# Designing a minibinder for an SDO1/SBDS protein

A phenylalanine on a strand is the landmark of this site, with glutamates beside it and a helix rich in lysine and arginine nearby. The target is the ribosome maturation protein SDO1/SBDS C-terminal domain-containing protein from Rotaria sordida, possibly a single domain of it.

Target sequence: MRVQVTTPAKDVRKLKEEMNKLSIPLHTDNEEFLNSSMQLICSIDSRVFQELNTLLCSETRGQGQLELLSFRDVAEGDETLNDLHEEKIND

Starting minibinder, 90 residues: SNFMTKEELRELLREARDSGEGRPLSSRQIRGLLEFAAEDDEVADKLAKLLEKFQKAGKGMTAEQYDELEKMLDADPEEILELLEKIEKQ

Modelled complex:
């Protein structure tokens, strides 16, 4: 599962410390500093989504956000873009 | 990986210093500085404001300023606040 974590820059260390304390496994793929906020693109286990969302809300006083980007965990029922591309194109 | 090590951050700061004056901080360096140098709420607030100021100004930091940032990685909170004030008053 890929998510975007947005947090005020001043809360970054505190958030890191709380995530480590709760043993939330997080793999950061990209980061961007914008508008006094740090935006992280992360890979997480779907089981921790709600816990991470709660943590962001509490540690950033509601200013942090968690956005789901993709559910890509398992390639079961591998859906190719070709099927959708060929069938769904309307000119 | 998850989090940058302090030695990785030190290397990134030195690389930016050696590449020439006026190079802006990268988002990865900014994240590392926030993770390692923002030890309490006052330091965190001042560091974030300083980094935003440089980002909005569209200019990077001098070699001396990069040296002061690197010193913060080994400094206590009181020393970090002094270094931040020095950098801001440049």
């Amino acid at each position: 599962m890929r998510v975007q974590v947005t947090t005020p820059a001043k809360d970054v260390r505190k958030l890191k410390e709380e995530m480590n304390k709760l043993s939330i496994p997080l793999h950061t793929d990209n980061e961007e500093f914008l508008n006094s906020s740090m935006q992280l693109i992360c890979s997480i286990d779907s089981r921790v989504f709600q816990e991470l969302n709660t943590l962001l809300c509490s540690e950033t006083r509601g200013q942090g956000q968690l956005e789901l980007l993709s559910f890509r965990d398992v390639a079961e029922g591998d859906e190719t873009l070709n099927d959708l591309h060929e069938e769904k194109i309307n000119d | 990986s998850n989090f940058m090590t302090k030695e990785e951050l030190r290397e990134l700061l030195r690389e930016a210093r050696d590449s020439g004056e006026g190079r802006p901080l990268s988002s990865r360096q900014i994240r590392g500085l926030l993770e390692f140098a923002a030890e309490d709420d006052e330091v965190a607030d001042k560091l974030a404001k300083l980094l935003e100021k440089f980002q909005k100004a569209g200019k990077g930091m001098t070699a001396e300023q990069y040296d002061e940032l690197e010193k913060m990685l080994d400094a206590d909170p009181e020393e970090i606040l002094e270094l931040l004030e020095k950098i801001e008053k440049q």

However plausible they seem, the structures and binding effects described here are computed, not measured. Each variant is made from the best design so far, called the incumbent, and compared with it.

## Facing the target's basic helix

Might E to D at position 35 make the binder weaker or stronger?

Prediction: Much weaker. Binder E35, on helix 2, forms a salt bridge with target K16, while its backbone hydrogen-bonds to target R13. With aspartate, no reliable binding arrangement emerges. The charge is unchanged, so the shorter reach is the likely problem.

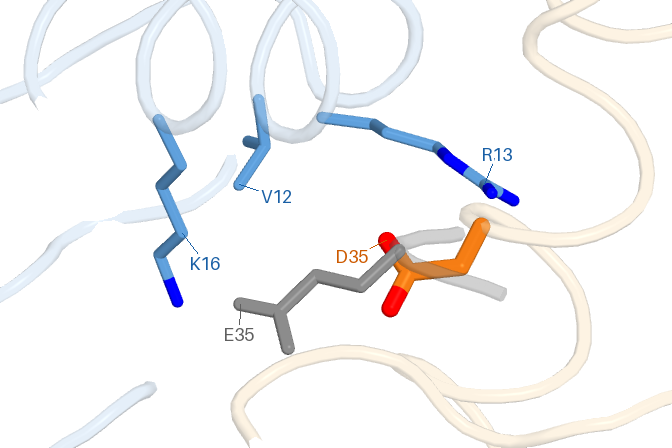
E to D at position 35, with the old side chain gray, the new one orange and target V12, R13 and K16 blue. These views use one predicted model apiece and draw its polar contacts as dashes; the text goes by what most predictions agree on, which may be fewer bonds.

Would A to W at position 44 be a gain or a loss for binding?

Prediction: A large loss. Binder A44, on helix 3, rests against target K10, and the variant has no dependable placement. Tryptophan's double ring probably cannot fit where a methyl group sits.

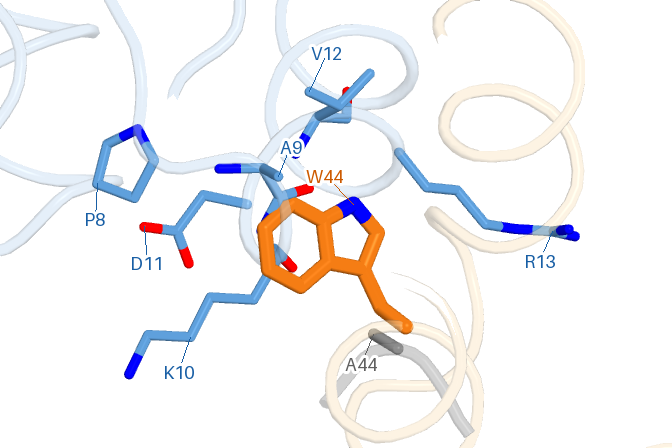
A to W at position 44, overlaid on the incumbent's pose near target A9, K10 and R13.

How does a variant with L to I at position 34, E to R at position 35 and A to I at position 48 stack up against the incumbent?

Prediction: Far behind it. In the incumbent, binder L34 nestles against target A9, V12 and M38, E35 pairs with target K16, and A48 grazes target A9, K10 and F33. The variant finds no convincing fit. Arginine may repel K16, but its effect cannot be separated from those of the branched isoleucines.

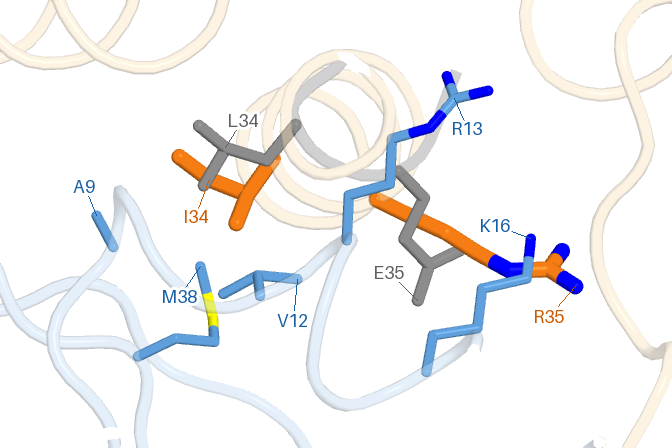
L to I at position 34 and E to R at position 35, overlaid on the incumbent's pose near target A9, V12, K16 and M38.

Does F to Q at position 3 improve binding?

Prediction: No, it makes binding much worse. F3, in the binder's opening loop, lies against target K16, and with glutamine the complex becomes uncertain. A polar amide may be a poor cover for the hydrocarbon stem of that lysine.

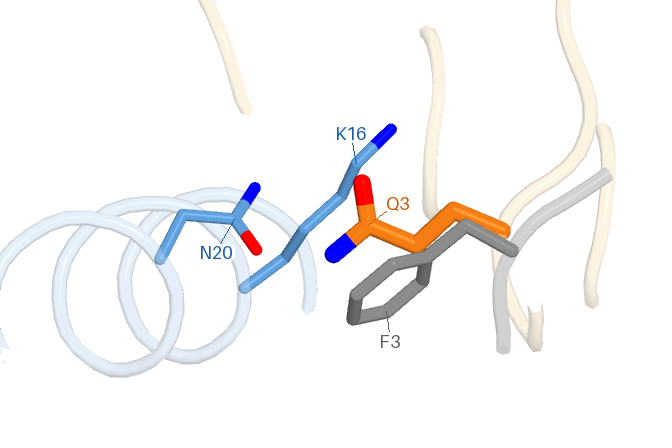
F to Q at position 3, overlaid on the incumbent's pose near target K16 and N20.

## Along the target's strand and loop

Is R to N at position 28 likely to improve, impair or maintain binding?

Prediction: Likely to impair it severely. Binder R28, on helix 2, leans on target E31, and the variant cannot be placed with confidence. Asparagine presumably lacks the length and positive charge that suit this acidic neighbor.

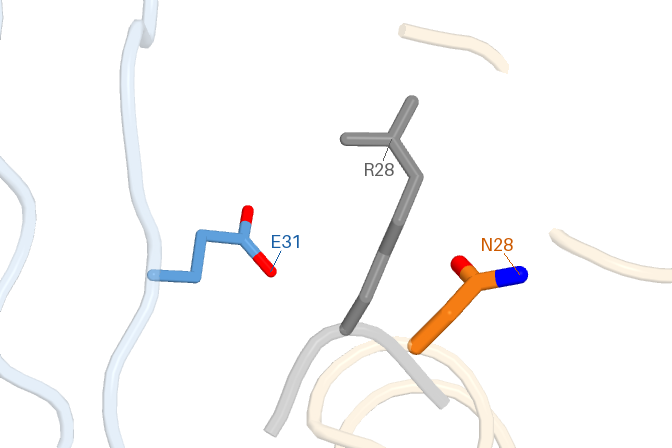
R to N at position 28, beside target E31.

Might S to D at position 27, I to T at position 30 and E to A at position 35 together weaken or strengthen binding?

Prediction: They weaken it greatly. Binder S27 sits against target E31 and E32 and hydrogen-bonds to the backbone of target F33, a residue that binder I30 also touches. No trustworthy complex emerges for the variant. Aspartate brings negative charge to an acidic patch, threonine offers less nonpolar surface, and alanine cannot form the salt bridge to target K16. Any of these could contribute.

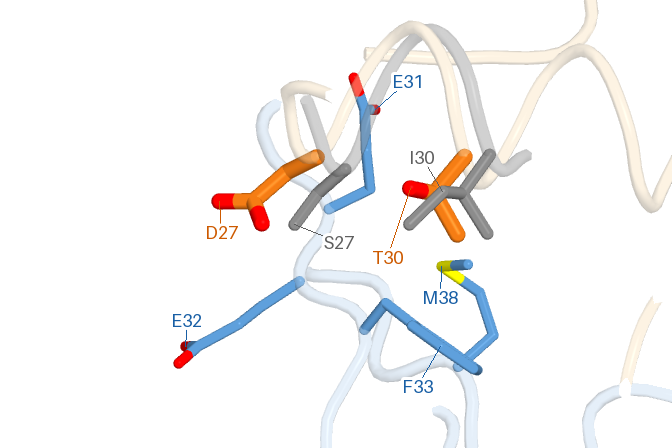
S to D at position 27 and I to T at position 30, overlaid on the incumbent's pose near target E31, E32 and F33.

Would E to A at position 52 be a gain or a loss?

Prediction: A gain, and this variant becomes the incumbent. Binder E52, on helix 3, contacts target F33 and S36 and hydrogen-bonds to the serine. Alanine gives up that bond but still touches both residues, and binder A48 now settles against target A9. The smaller side chain may let the helix sit more snugly while avoiding the cost of partly burying a charge.

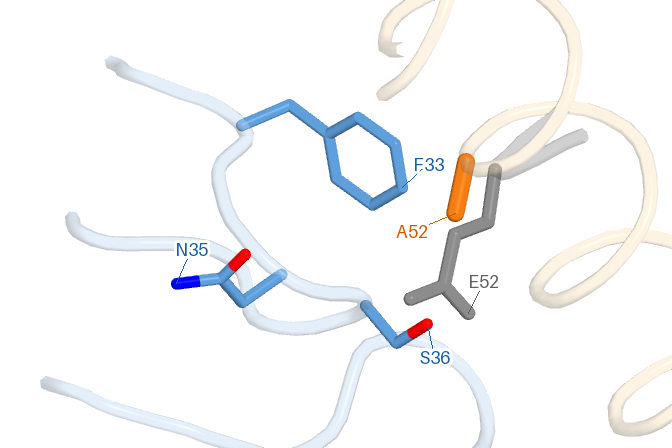
E to A at position 52, beside target F33, N35 and S36.

How does A to F at position 48 compare with the new incumbent?

Prediction: Far behind it. Binder A48 fits against target A9 and K10, whereas phenylalanine leaves the binder with no clear placement. This face of helix 3 seems to have too little room for a ring here.

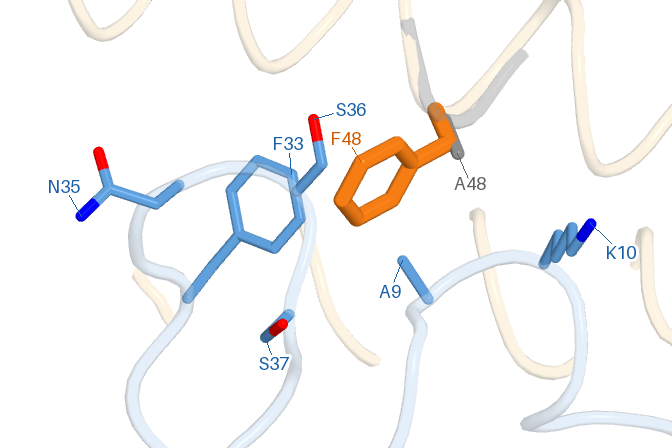
A to F at position 48, overlaid on the incumbent's pose near target A9, K10, F33 and S36.

## Around the binder's second helix and following loop

Does combining S to F at position 27, L to F at position 34 and E to S at position 39 improve binding?

Prediction: No, binding is much worse. In the incumbent, binder S27 bonds to the backbone of target F33, L34 meets target A9 and V12, and E39 lies against target R13. How the variant would sit is unresolved. Losing the hydroxyl at position 27 or crowding the interface with rings could be responsible, but no substitution is tested alone.

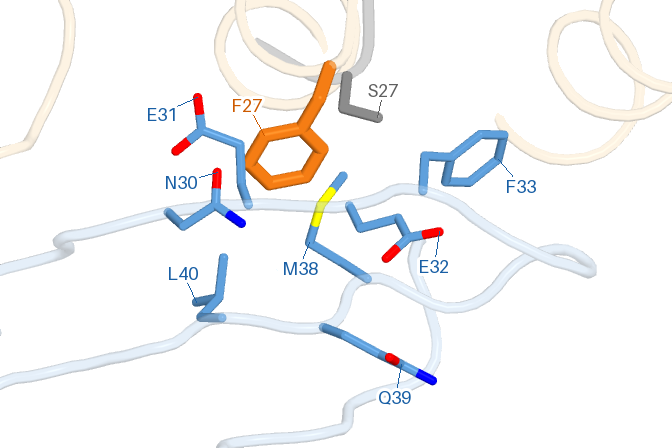
S to F at position 27, overlaid on the incumbent's pose near target E31, E32, F33 and M38.

Should E to Q at position 35 improve, impair or maintain binding?

Prediction: It likely impairs binding badly. Glutamine has glutamate's reach but cannot form its salt bridge with target K16, and no reliable fit is found. Together with the aspartate result, this suggests that the position needs both length and negative charge.

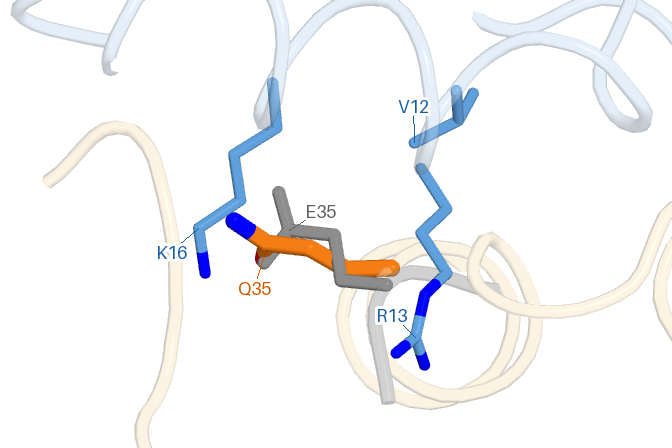
E to Q at position 35, overlaid on the incumbent's pose near target V12, R13 and K16.

Might the binder be weaker or stronger with E to V at position 39, A to E at position 48 and Q to L at position 55?

Prediction: Far weaker. Binder E39 touches target R13, A48 meets target A9 and K10, and Q55 hydrogen-bonds to the backbone of target F33. The variant lacks a credible bound arrangement. Leucine's side chain cannot make that bond and glutamate may crowd position 48, though each substitution's share is unknown.

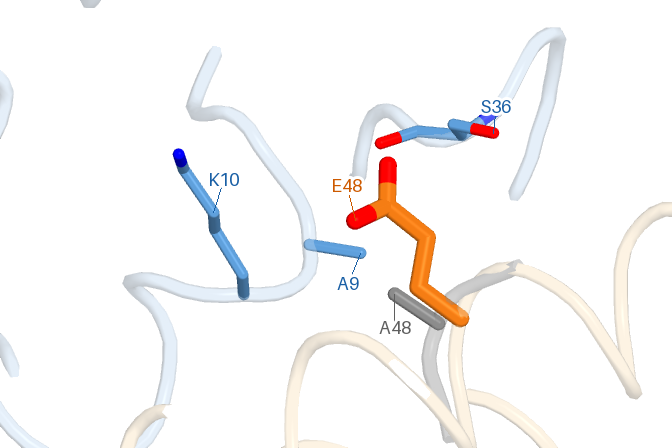
A to E at position 48, overlaid on the incumbent's pose near target A9, K10 and S36.

Would F to Q at position 36 bring a gain or a loss?

Prediction: A gain, and the substitution joins A52 in the incumbent. Binder F36, on helix 2, hydrogen-bonds to target R13 through its backbone, while glutamine only brushes that residue. Elsewhere, binder N2 gains hydrogen bonds to target K16 and N20, and binder R31 loses its bond to target T28. The local contacts do not explain the gain, which may come from a better seated opening loop.

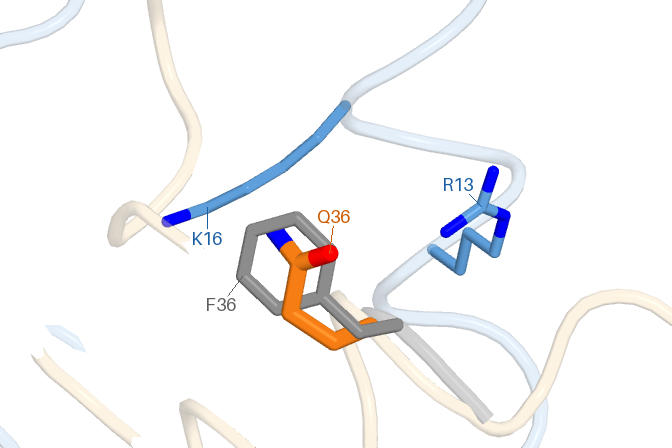
F to Q at position 36, beside target R13 and K16.

## The flanks of the interface and beyond

How does A to P at position 63 stack up against the incumbent?

Prediction: Far behind it. Neither residue makes lasting contact with the target from this spot on helix 4. Yet binder N2 loses its bonds to target K16 and N20, while binder F3 picks up target M19. Proline can distort helices, so the effect may travel through the binder's fold.

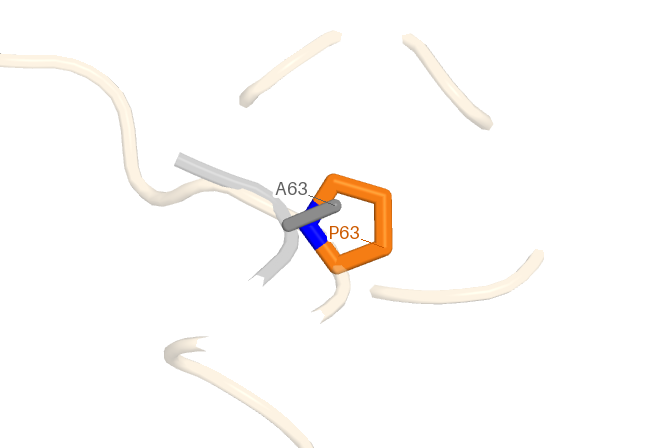
A to P at position 63, with no target residue close enough to be drawn.

Do F to L at position 3, L to F at position 51 and G to K at position 60 together improve binding?

Prediction: Yes, and all three pass into the incumbent. Binder L3 keeps the phenylalanine's contacts with target R13 and K16 but drops E17 and N20. Binder F51 meets target F33, as the leucine does, possibly adding favorable packing between rings. Position 60, in a loop, has no stable target contact either way.

Binder R28 also gains a hydrogen bond to the backbone of target D29, E35 reaches target V12, and Q55 reaches target L34. Meanwhile, binder I30 leaves target M38, and E39 eases away from target R13. No single substitution can take the credit.

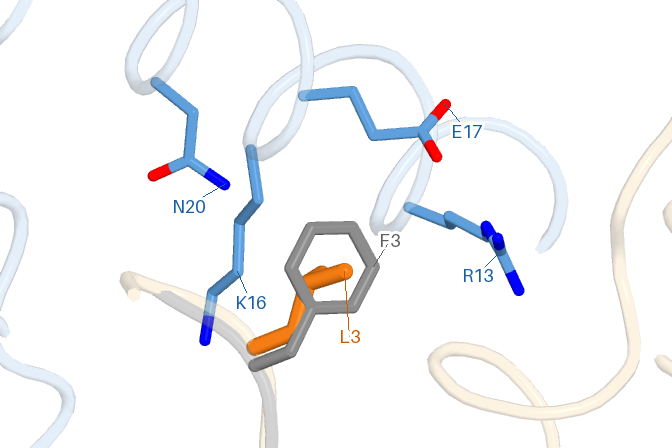
F to L at position 3, beside target R13, K16, E17 and N20.

Is A to Y at position 52 expected to improve, impair or maintain binding?

Prediction: It likely impairs binding sharply. Binder A52 tucks against target F33 and S36, but tyrosine meets target N35 instead. Binder N2, R28 and Q55 also lose their contacts with target P25, D29 and L34, respectively. Since alanine outperforms glutamate too, small size appears to matter here.

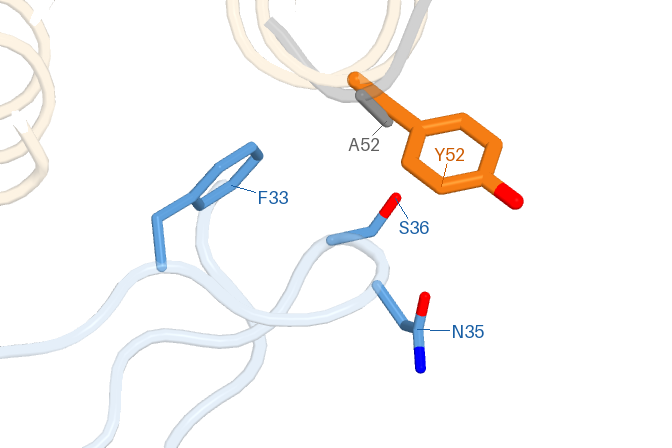
A to Y at position 52, beside target F33, N35 and S36.

Might E to F at position 39 give a weaker or a stronger binder?

Prediction: A weaker one. Binder E39, in the loop after helix 2, only skims target R13. Phenylalanine presses against it, but binder L3 loses its own contact with R13, and binder R28 loses its hydrogen bond to target D29 and its salt bridge with target E31. The new contact apparently costs more elsewhere than it contributes.

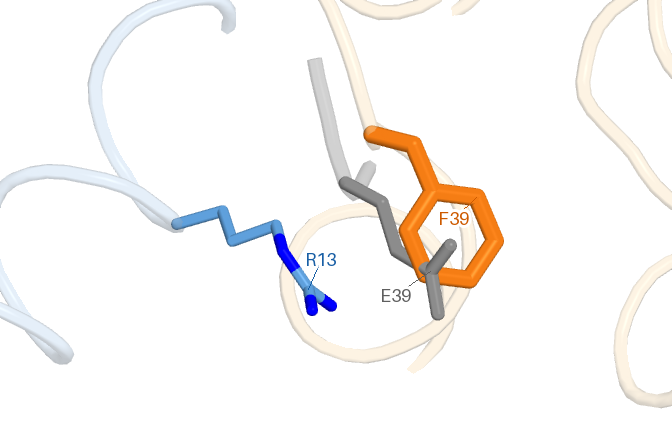
E to F at position 39, beside target R13.

## The whole interface

The best design carries F to L at position 3, F to Q at position 36, L to F at position 51, E to A at position 52 and G to K at position 60. It is predicted to bind far better than the starting design, with a confidently modelled interface.

Final sequence: SNLMTKEELRELLREARDSGEGRPLSSRQIRGLLEQAAEDDEVADKLAKLFAKFQKAGKKMTAEQYDELEKMLDADPEEILELLEKIEKQ

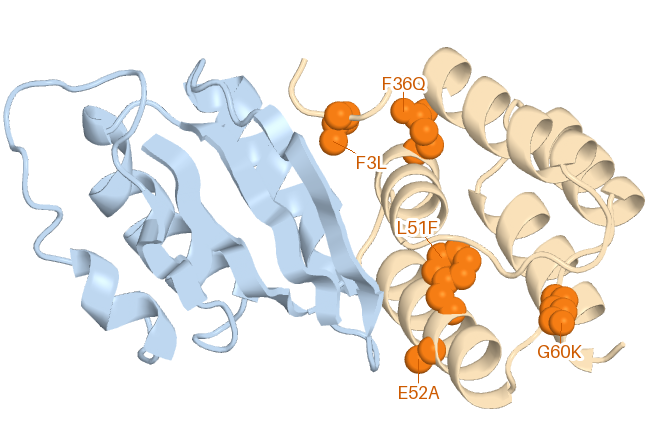
The final complex, with the target pale blue, the binder pale orange and side chains that differ from the start as orange spheres.

What does this target want from a binder?

Around target F33, the predictions favor nonpolar packing from binder I30, F51 and a small A52, with S27 and Q55 hydrogen-bonding to the strand's backbone. Beside it, target E31 suits long, positive partners, supplied by binder R28 and R31.

On the target's helix, they favor glutamate at binder position 35 to pair with K16, and a nonpolar side chain at position 3 to lie along that lysine. Binder N2 adds hydrogen bonds, L34 rests on target A9, and alanines at positions 44 and 48 leave room for target K10. Glutamine is preferred to phenylalanine at position 36, where the backbone bonds to target R13 in the final model. Support for binder positions 2, 27, 30, 31, 34, 51 and 55 is less direct, since it comes only from modelled contacts or combined substitutions.

The predictions argue against shortening or neutralizing binder E35, trading R28 for a short neutral residue, and putting a polar amide at position 3. They also disfavor large rings at positions 39, 44, 48 and 52, and proline at position 63, even though it lies away from the target.